User: The target is a protein containing a HicB-like antitoxin domain, and the binder is a 63-residue minibinder. Where do they meet?

Target: MLSEPLAKTYPAVFQPEEGGGYFITFPDIQGAYTGINEEDISYGIAMAEEVLGIVLADYIEHEDPLPKPTPINEIKVENDSFTTFIRVNVAKYLKDTELVKKTLTIPKWADTLGKRAGMNFSVLLTEAIADKANDILHSNKSRK

Starting binder: SRIEELQKQMIALIRRIYELRGQIEWHIDNGEYEEAEELEEELERTKQELFEVRDELKEEERQ

Modelled complex:
Amino acid sequence: MLSEPLAKTYPAVFQPEEGGGYFITFPDIQGAYTGINEEDISYGIAMAEEVLGIVLADYIEHEDPLPKPTPINEIKVENDSFTTFIRVNVAKYLKDTELVKKTLTIPKWADTLGKRAGMNFSVLLTEAIADKANDILHSNKSRK
Amino acid sequence: SRIEELQKQMIALIRRIYELRGQIEWHIDNGEYEEAEELEEELERTKQELFEVRDELKEEERQ
């Protein structure tokens, strides 16, 4: 997993609704709305992260500039509304995160050791590619 | 109002997407990649619907 190359943070507004729950908006991001019927703030934050990640990924995939976040101190809220920061790793929402199957053969000692260590082989392979592919691609082009 | 209808649709779609991503993650963790792939297809259709709703919402807000 990449170290957070596309971590983004935006202020969100949680507006209490009649009957419970919250309507959740992002002042800087047009059309990014969500909400919860429950009083569970943790669930509300999860929903806010979801819509933020999806919409920001759309900006990036269309090569649109990301909106600048408004300083949270400058956001005026009314009634019992409050603001909070929502942070998301946008990379998790990009189209190229779809899964593919790979069939691989590894030595038995590696299989045994990895299982004993509790490793998830798919995650390990993905992380190794993320870590090393850029150096390989650029090394072949320019260093020699 | 039309805006309120679209907002409610958006809320429902985001909740569904969240649920789908959790189910996909669970299947991947259990090595059930075919099941995850089927849910990924539904996820993509649901995301397409979300963007259609968002586009309509943005148009309504311009007026």

Model: Two binder helices cover the target's Phe23, its Gln30 to Gly35 stretch, and a helical face running from Tyr43 to Tyr59. All structures and binding changes here are computed, not measured. Each variant is compared with the reference, the best design so far.

User: How should Ile14His + Tyr18Met rank against the starting reference?

Model: Far below it in predicted binding. Ile14 rests against target Thr34, Glu50 and Val51, while Tyr18 covers Tyr43, Ala46, Met47 and Glu50. The variant cannot be placed reliably, perhaps because polar histidine suits that enclosed spot poorly.

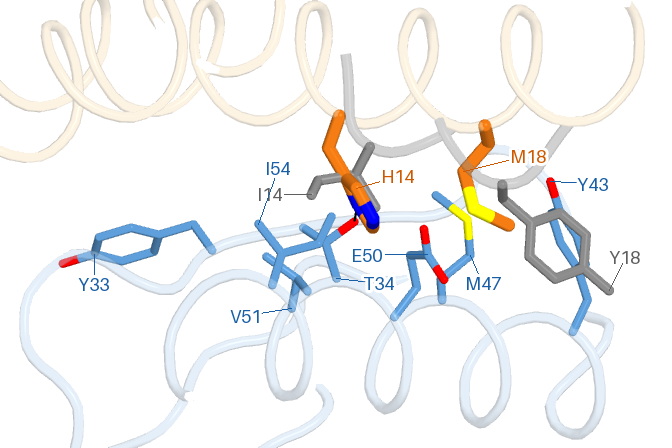
Ile14His + Tyr18Met near target Thr34, Tyr43 and Val51, with old side chains gray, new ones orange and target residues blue. Dashes in these pictures mark polar contacts in a single prediction; the text follows the consensus of the predictions, so the two can differ.

User: Does Gln7Trp + Arg54Met favour or disfavour binding?

Model: It is predicted to disfavour it. Tryptophan keeps glutamine's target partners, Phe23 and Tyr33. Methionine still reaches target Val55 but loses arginine's contact with Gly31 and hydrogen bond to the Gln30 backbone. Either swap could be responsible.

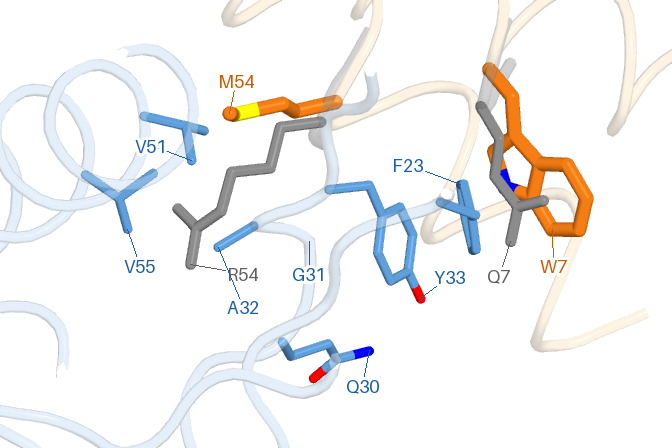
Gln7Trp + Arg54Met near target Phe23, Gln30, Tyr33 and Val55.

User: Does Phe51His + Leu57Lys damage the interface?

Model: Yes, binding likely suffers badly. Phe51 lies against target Ile54 and Asp58, and Leu57 against Tyr33. Making both polar leaves no trustworthy pose, suggesting that at least one needs to be hydrophobic.

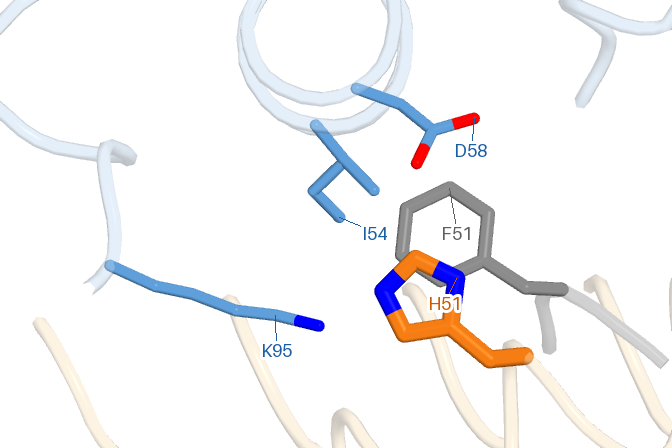
Phe51His near target Ile54, Asp58 and Lys95.

User: What happens to binding with Gln7Ile + Arg15Glu?

Model: It likely goes up, making this the reference. Ile7 offers target Phe23 and Tyr33 a greasier surface, a plausible benefit. Glu15 keeps a hydrogen bond to target Tyr43 but gives up arginine's salt bridge to Glu38, which thus seems dispensable.

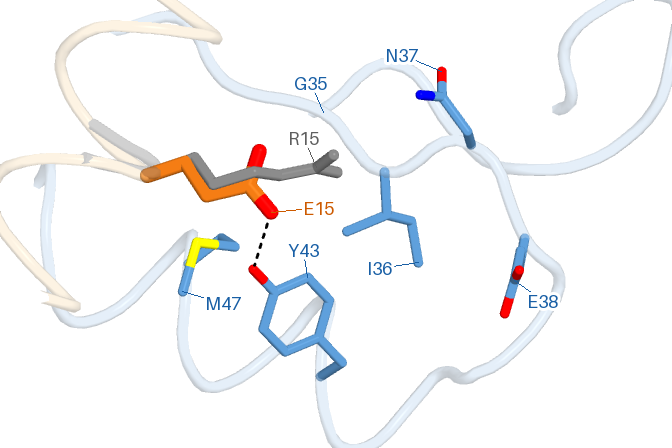
Arg15Glu near target Glu38, Tyr43 and Met47.

User: Does Glu40Asp + Glu61Asp retain less affinity than the reference?

Model: Yes, it is predicted to retain less. Position 40 hardly meets the target either way. Glu61 leans on and hydrogen-bonds to target Tyr33, whereas aspartate only grazes Gln30, probably because it is one carbon too short.

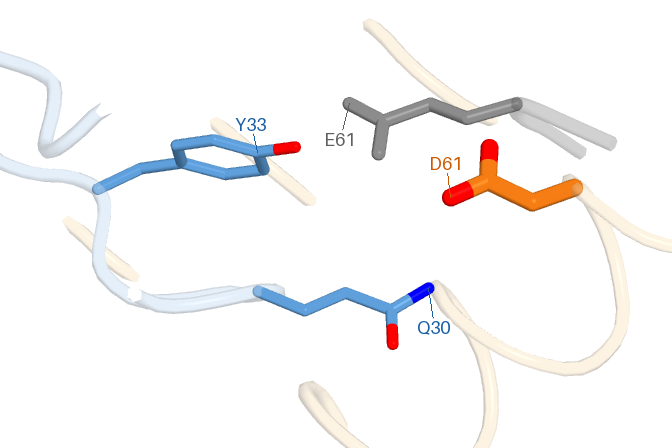
Glu61Asp near target Gln30 and Tyr33.

User: Does Ile11Ala + Ile14Leu + Glu61Arg push affinity up or down?

Model: Sharply down, in the prediction. Ala11 scarcely reaches isoleucine's target partners, Thr34 and Gly35, and Arg61 touches Tyr33 without the hydrogen bond. Leu14 keeps its contacts and adds Thr34, but binder Ile7 and Met10 lose some of theirs, suggesting a looser fit.

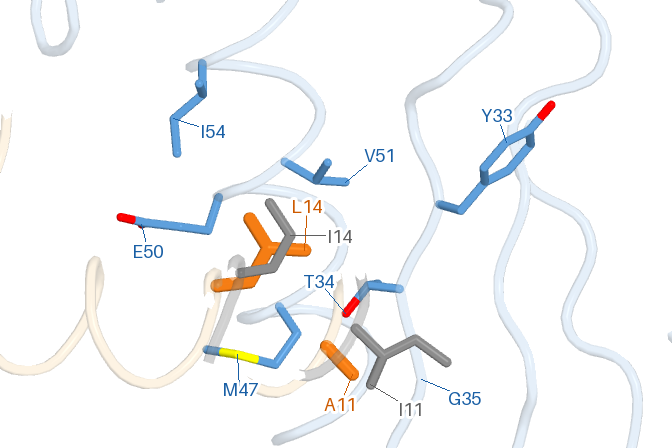
Ile11Ala + Ile14Leu near target Thr34, Gly35 and Val51.

User: Where does Leu50Tyr + Lys58Tyr rank?

Model: About level in predicted binding, so the reference stays. The tyrosines add hydrogen bonds to the target backbone, Tyr50 at Gly31 and Tyr33, and Tyr58 at Gln30. However, the pose shifts and binder Ile7 and Met10 lose contacts, possibly cancelling the gain.

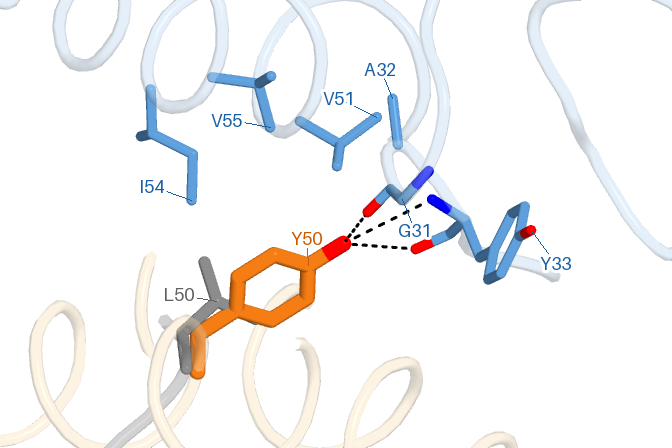
Leu50Tyr near target Gly31, Tyr33 and Ile54.

User: Comment on whether Met10Gln + Phe51Leu + Lys58Ile favours binding.

Model: It does in the model, and becomes the reference. Gln10 trades methionine's packing for hydrogen bonds to the target backbone at Gly31 and Tyr33. Leu51 keeps target Ile54 and Asp58, and Ile58 keeps Gln30. Binder Ile14 also gains target Thr34 and Met47, and Arg54 bonds to Tyr59. No single swap can take the credit.

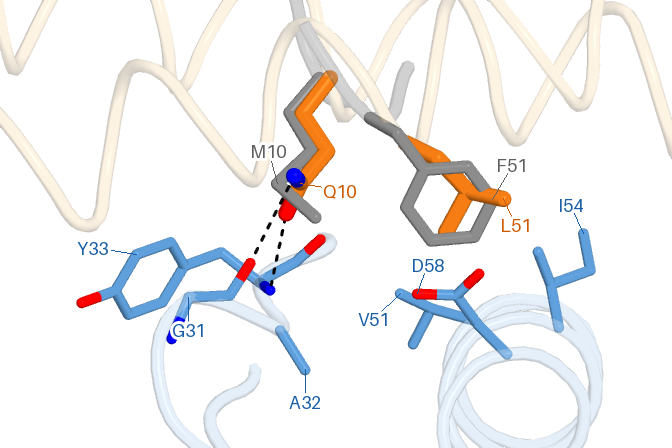
Met10Gln + Phe51Leu near target Gly31, Tyr33, Ile54 and Asp58.

User: Would Ile28Thr + Thr46Val + Gln48Glu harm the interface?

Model: No, binding likely holds, and the reference stays. Positions 28 and 46 have no lasting target contact before or after, and position 48 only brushes target Lys95.

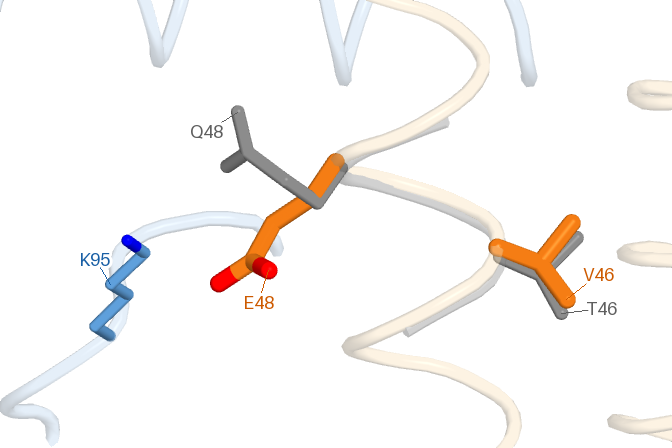
Thr46Val + Gln48Glu with target Lys95.

User: What becomes of binding with Ile17Leu + Arg54Glu?

Model: It likely falls steeply. Leu17 keeps target Ile54 and adds Glu50, but Glu54 loses arginine's hydrogen bonds to target Gln30 and Tyr59. It also brings negative charge near target Asp58, which may be repulsive.

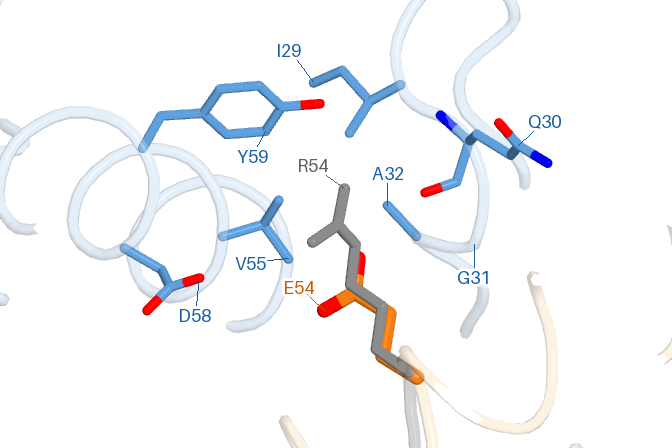
Arg54Glu near target Gln30, Asp58 and Tyr59.

User: Does Ile17Ala + Arg54Val retain less affinity?

Model: No, about the same is expected, so the reference stands. Ala17 touches target Glu50 instead of Ile54. Val54 keeps only target Gly31, while binder Lys47 gains a bond to the target's Tyr93 backbone. Arginine's hydrogen bonds therefore seem expendable here, and their loss alone may not explain the glutamate result.

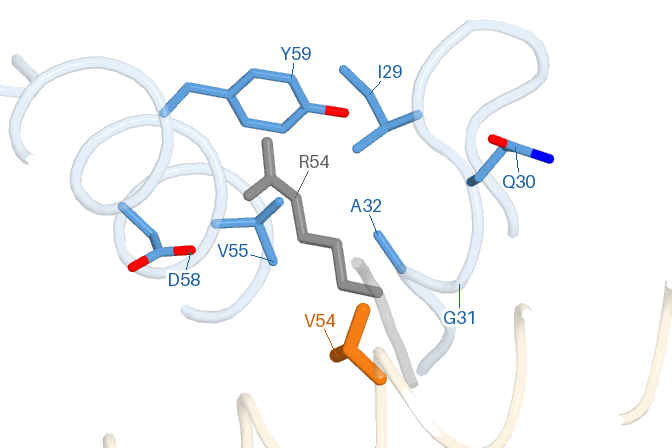
Arg54Val near target Gln30, Gly31 and Tyr59.

User: Which way does Ile11Thr + Leu57Ala move affinity?

Model: Far down, by prediction. Thr11 keeps target Gly35 but loses Thr34, Ala57 no longer reaches Tyr33, and binder Glu61 stops resting on that ring. Less hydrophobic cover over this stretch is the likely cost.

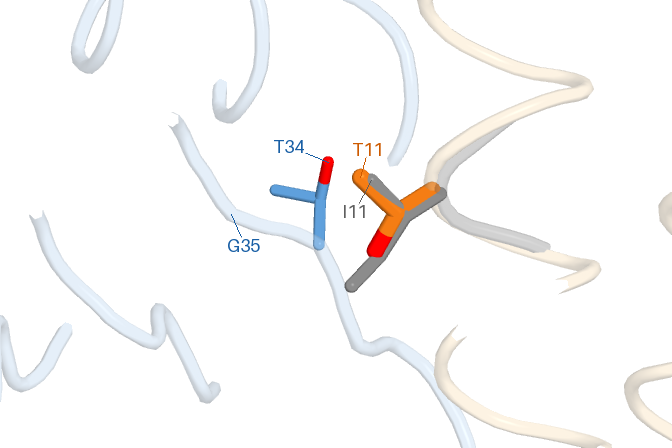
Ile11Thr near target Thr34 and Gly35.

User: How should Ile17Lys + Leu50Gly be ranked?

Model: Far below the reference, with no dependable binding mode predicted. Both original side chains touch target Ile54. Lysine brings charge to that hydrophobic spot, while glycine removes a side chain and may weaken the binder's second helix.

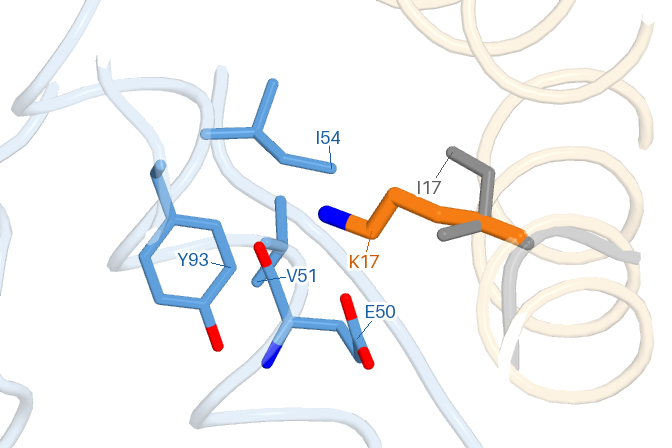
Ile17Lys, laid onto the reference pose, near target Glu50, Ile54 and Tyr93.

User: Is Gln10Met + Ile58Met favourable or unfavourable for binding?

Model: Neither, in the model, so the reference is unchanged. Met10 replaces backbone hydrogen bonds with packing at target Gly31 and Tyr33, and Met58 still meets Gln30. Glutamine's bonds alone thus seem unlikely to explain the earlier gain.

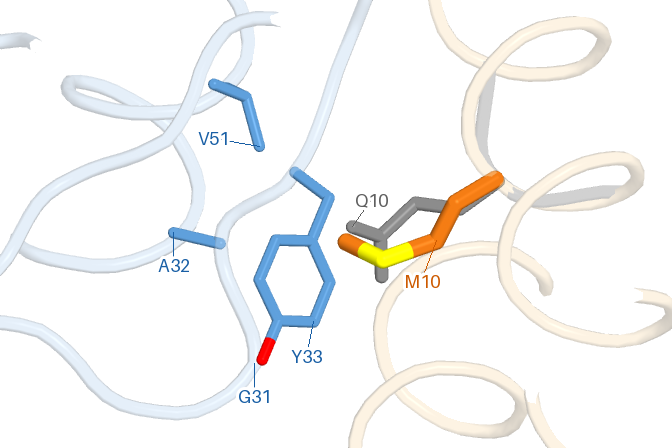
Gln10Met near target Gly31, Ala32 and Tyr33.

User: Does Ile17Ala + Tyr18Arg damage the interface?

Model: No, it likely benefits binding, and this becomes the reference. Arg18 keeps tyrosine's target partners, Tyr43, Ala46 and Met47, and adds Glu50, whose charge should suit it. Ala17 again trades target Ile54 for Glu50, and binder Lys47 bonds to the target's Tyr93 backbone. Alanine brought no net gain alongside Val54, which points toward Arg18 without isolating it.

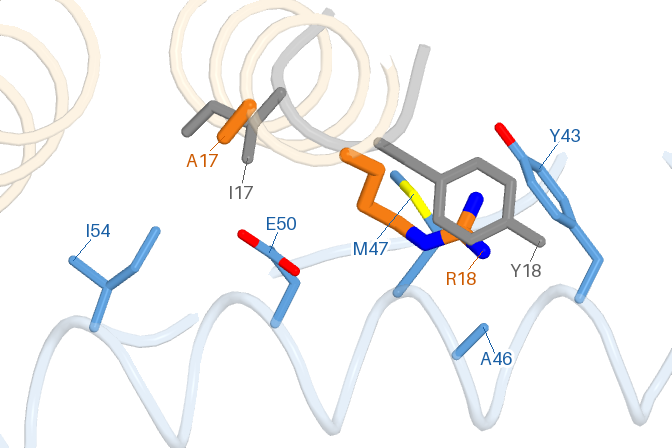
Ile17Ala + Tyr18Arg near target Tyr43, Met47, Glu50 and Ile54.

User: What happens with Ile11Val + Ile14Asn + Leu57Met?

Model: Binding likely drops a long way. Val11 and Met57 keep their target partners, Thr34 and Tyr33. Asn14 adds hydrogen bonds to target Thr34 and the backbone of Met47 and Val51, but these may not repay burying a polar amide in place of isoleucine.

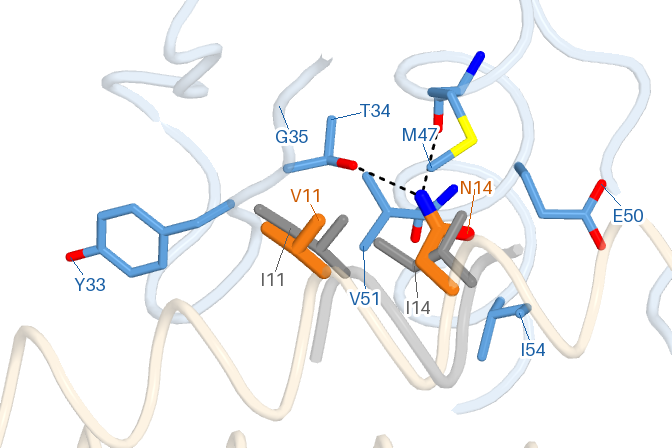
Ile11Val + Ile14Asn near target Thr34, Met47 and Val51.

User: Does Ala17Tyr + Glu25Trp hold less affinity than the reference?

Model: Yes, less is predicted. Tyr17 adds target Ile54 and Tyr93, and Trp25 reaches Val123 and Thr126, where glutamate had no stable partner. Binder Arg18 gains a salt bridge to target Glu50 but loses Ala46, and Glu61 loses a bond to Gln30. These mostly added contacts don't explain the decline.

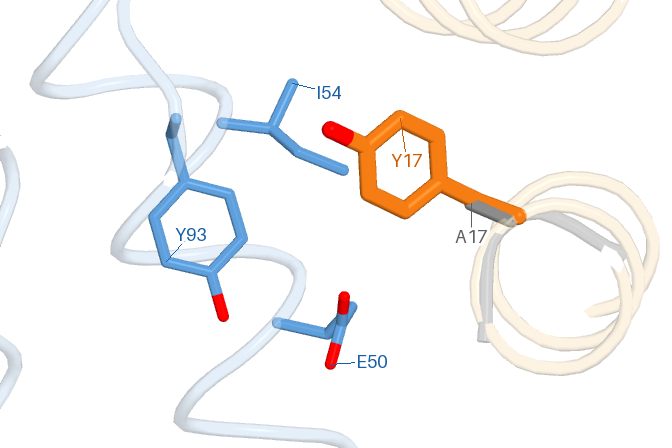
Ala17Tyr, with the old binder laid onto the new pose, near target Glu50, Ile54 and Tyr93.

User: Does Arg21Tyr + Glu61Ile send affinity up or down?

Model: Steeply down in the prediction, with no credible pose. Tyrosine cannot reproduce Arg21's salt bridge to target Glu50, nor isoleucine Glu61's hydrogen bonds to Gln30 and Tyr33. Either loss might unseat the binder.

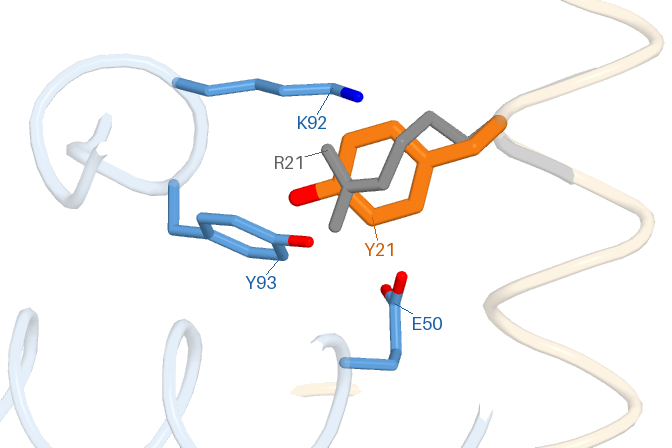
Arg21Tyr, laid onto the reference pose, near target Glu50, Lys92 and Tyr93.

User: Which design is best overall?

Model: The one carrying Gln7Ile + Met10Gln + Arg15Glu + Ile17Ala + Tyr18Arg + Phe51Leu + Lys58Ile. It is predicted to bind far better than the start, with a confidently modelled interface.

Final binder: SRIEELIKQQIALIERARELRGQIEWHIDNGEYEEAEELEEELERTKQELLEVRDELIEEERQ

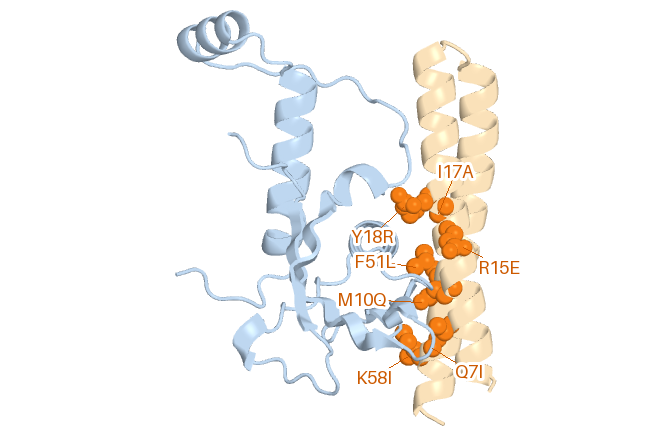
The final complex, with the target pale blue, the binder pale orange and side chains that differ from the start as orange spheres.

User: What does this target want from a binder?

Model: The swaps came in groups, so preferences at single positions are inferences. The predictions favour aliphatic side chains at the heart of the interface: binder Ile7 against target Phe23 and Tyr33, Ile11 against Thr34, Ile14 against Met47 and Val51, Leu50 and Leu51 against Ile54, and Leu57 against Tyr33.

Around these, they favour arginines at binder positions 18 and 21 facing target Glu50, room-saving alanine at 17 alongside Arg18, and glutamate at 61, long enough to hydrogen-bond to Tyr33. Positions 10 and 58 accept methionine too, and 54 accepts arginine or valine.

They disfavour polar residues at 14, trimming 11 or 57 down to alanine, glycine at 50 and acid at 54. Extra bulk or hydrogen bonds do not by themselves raise predicted binding.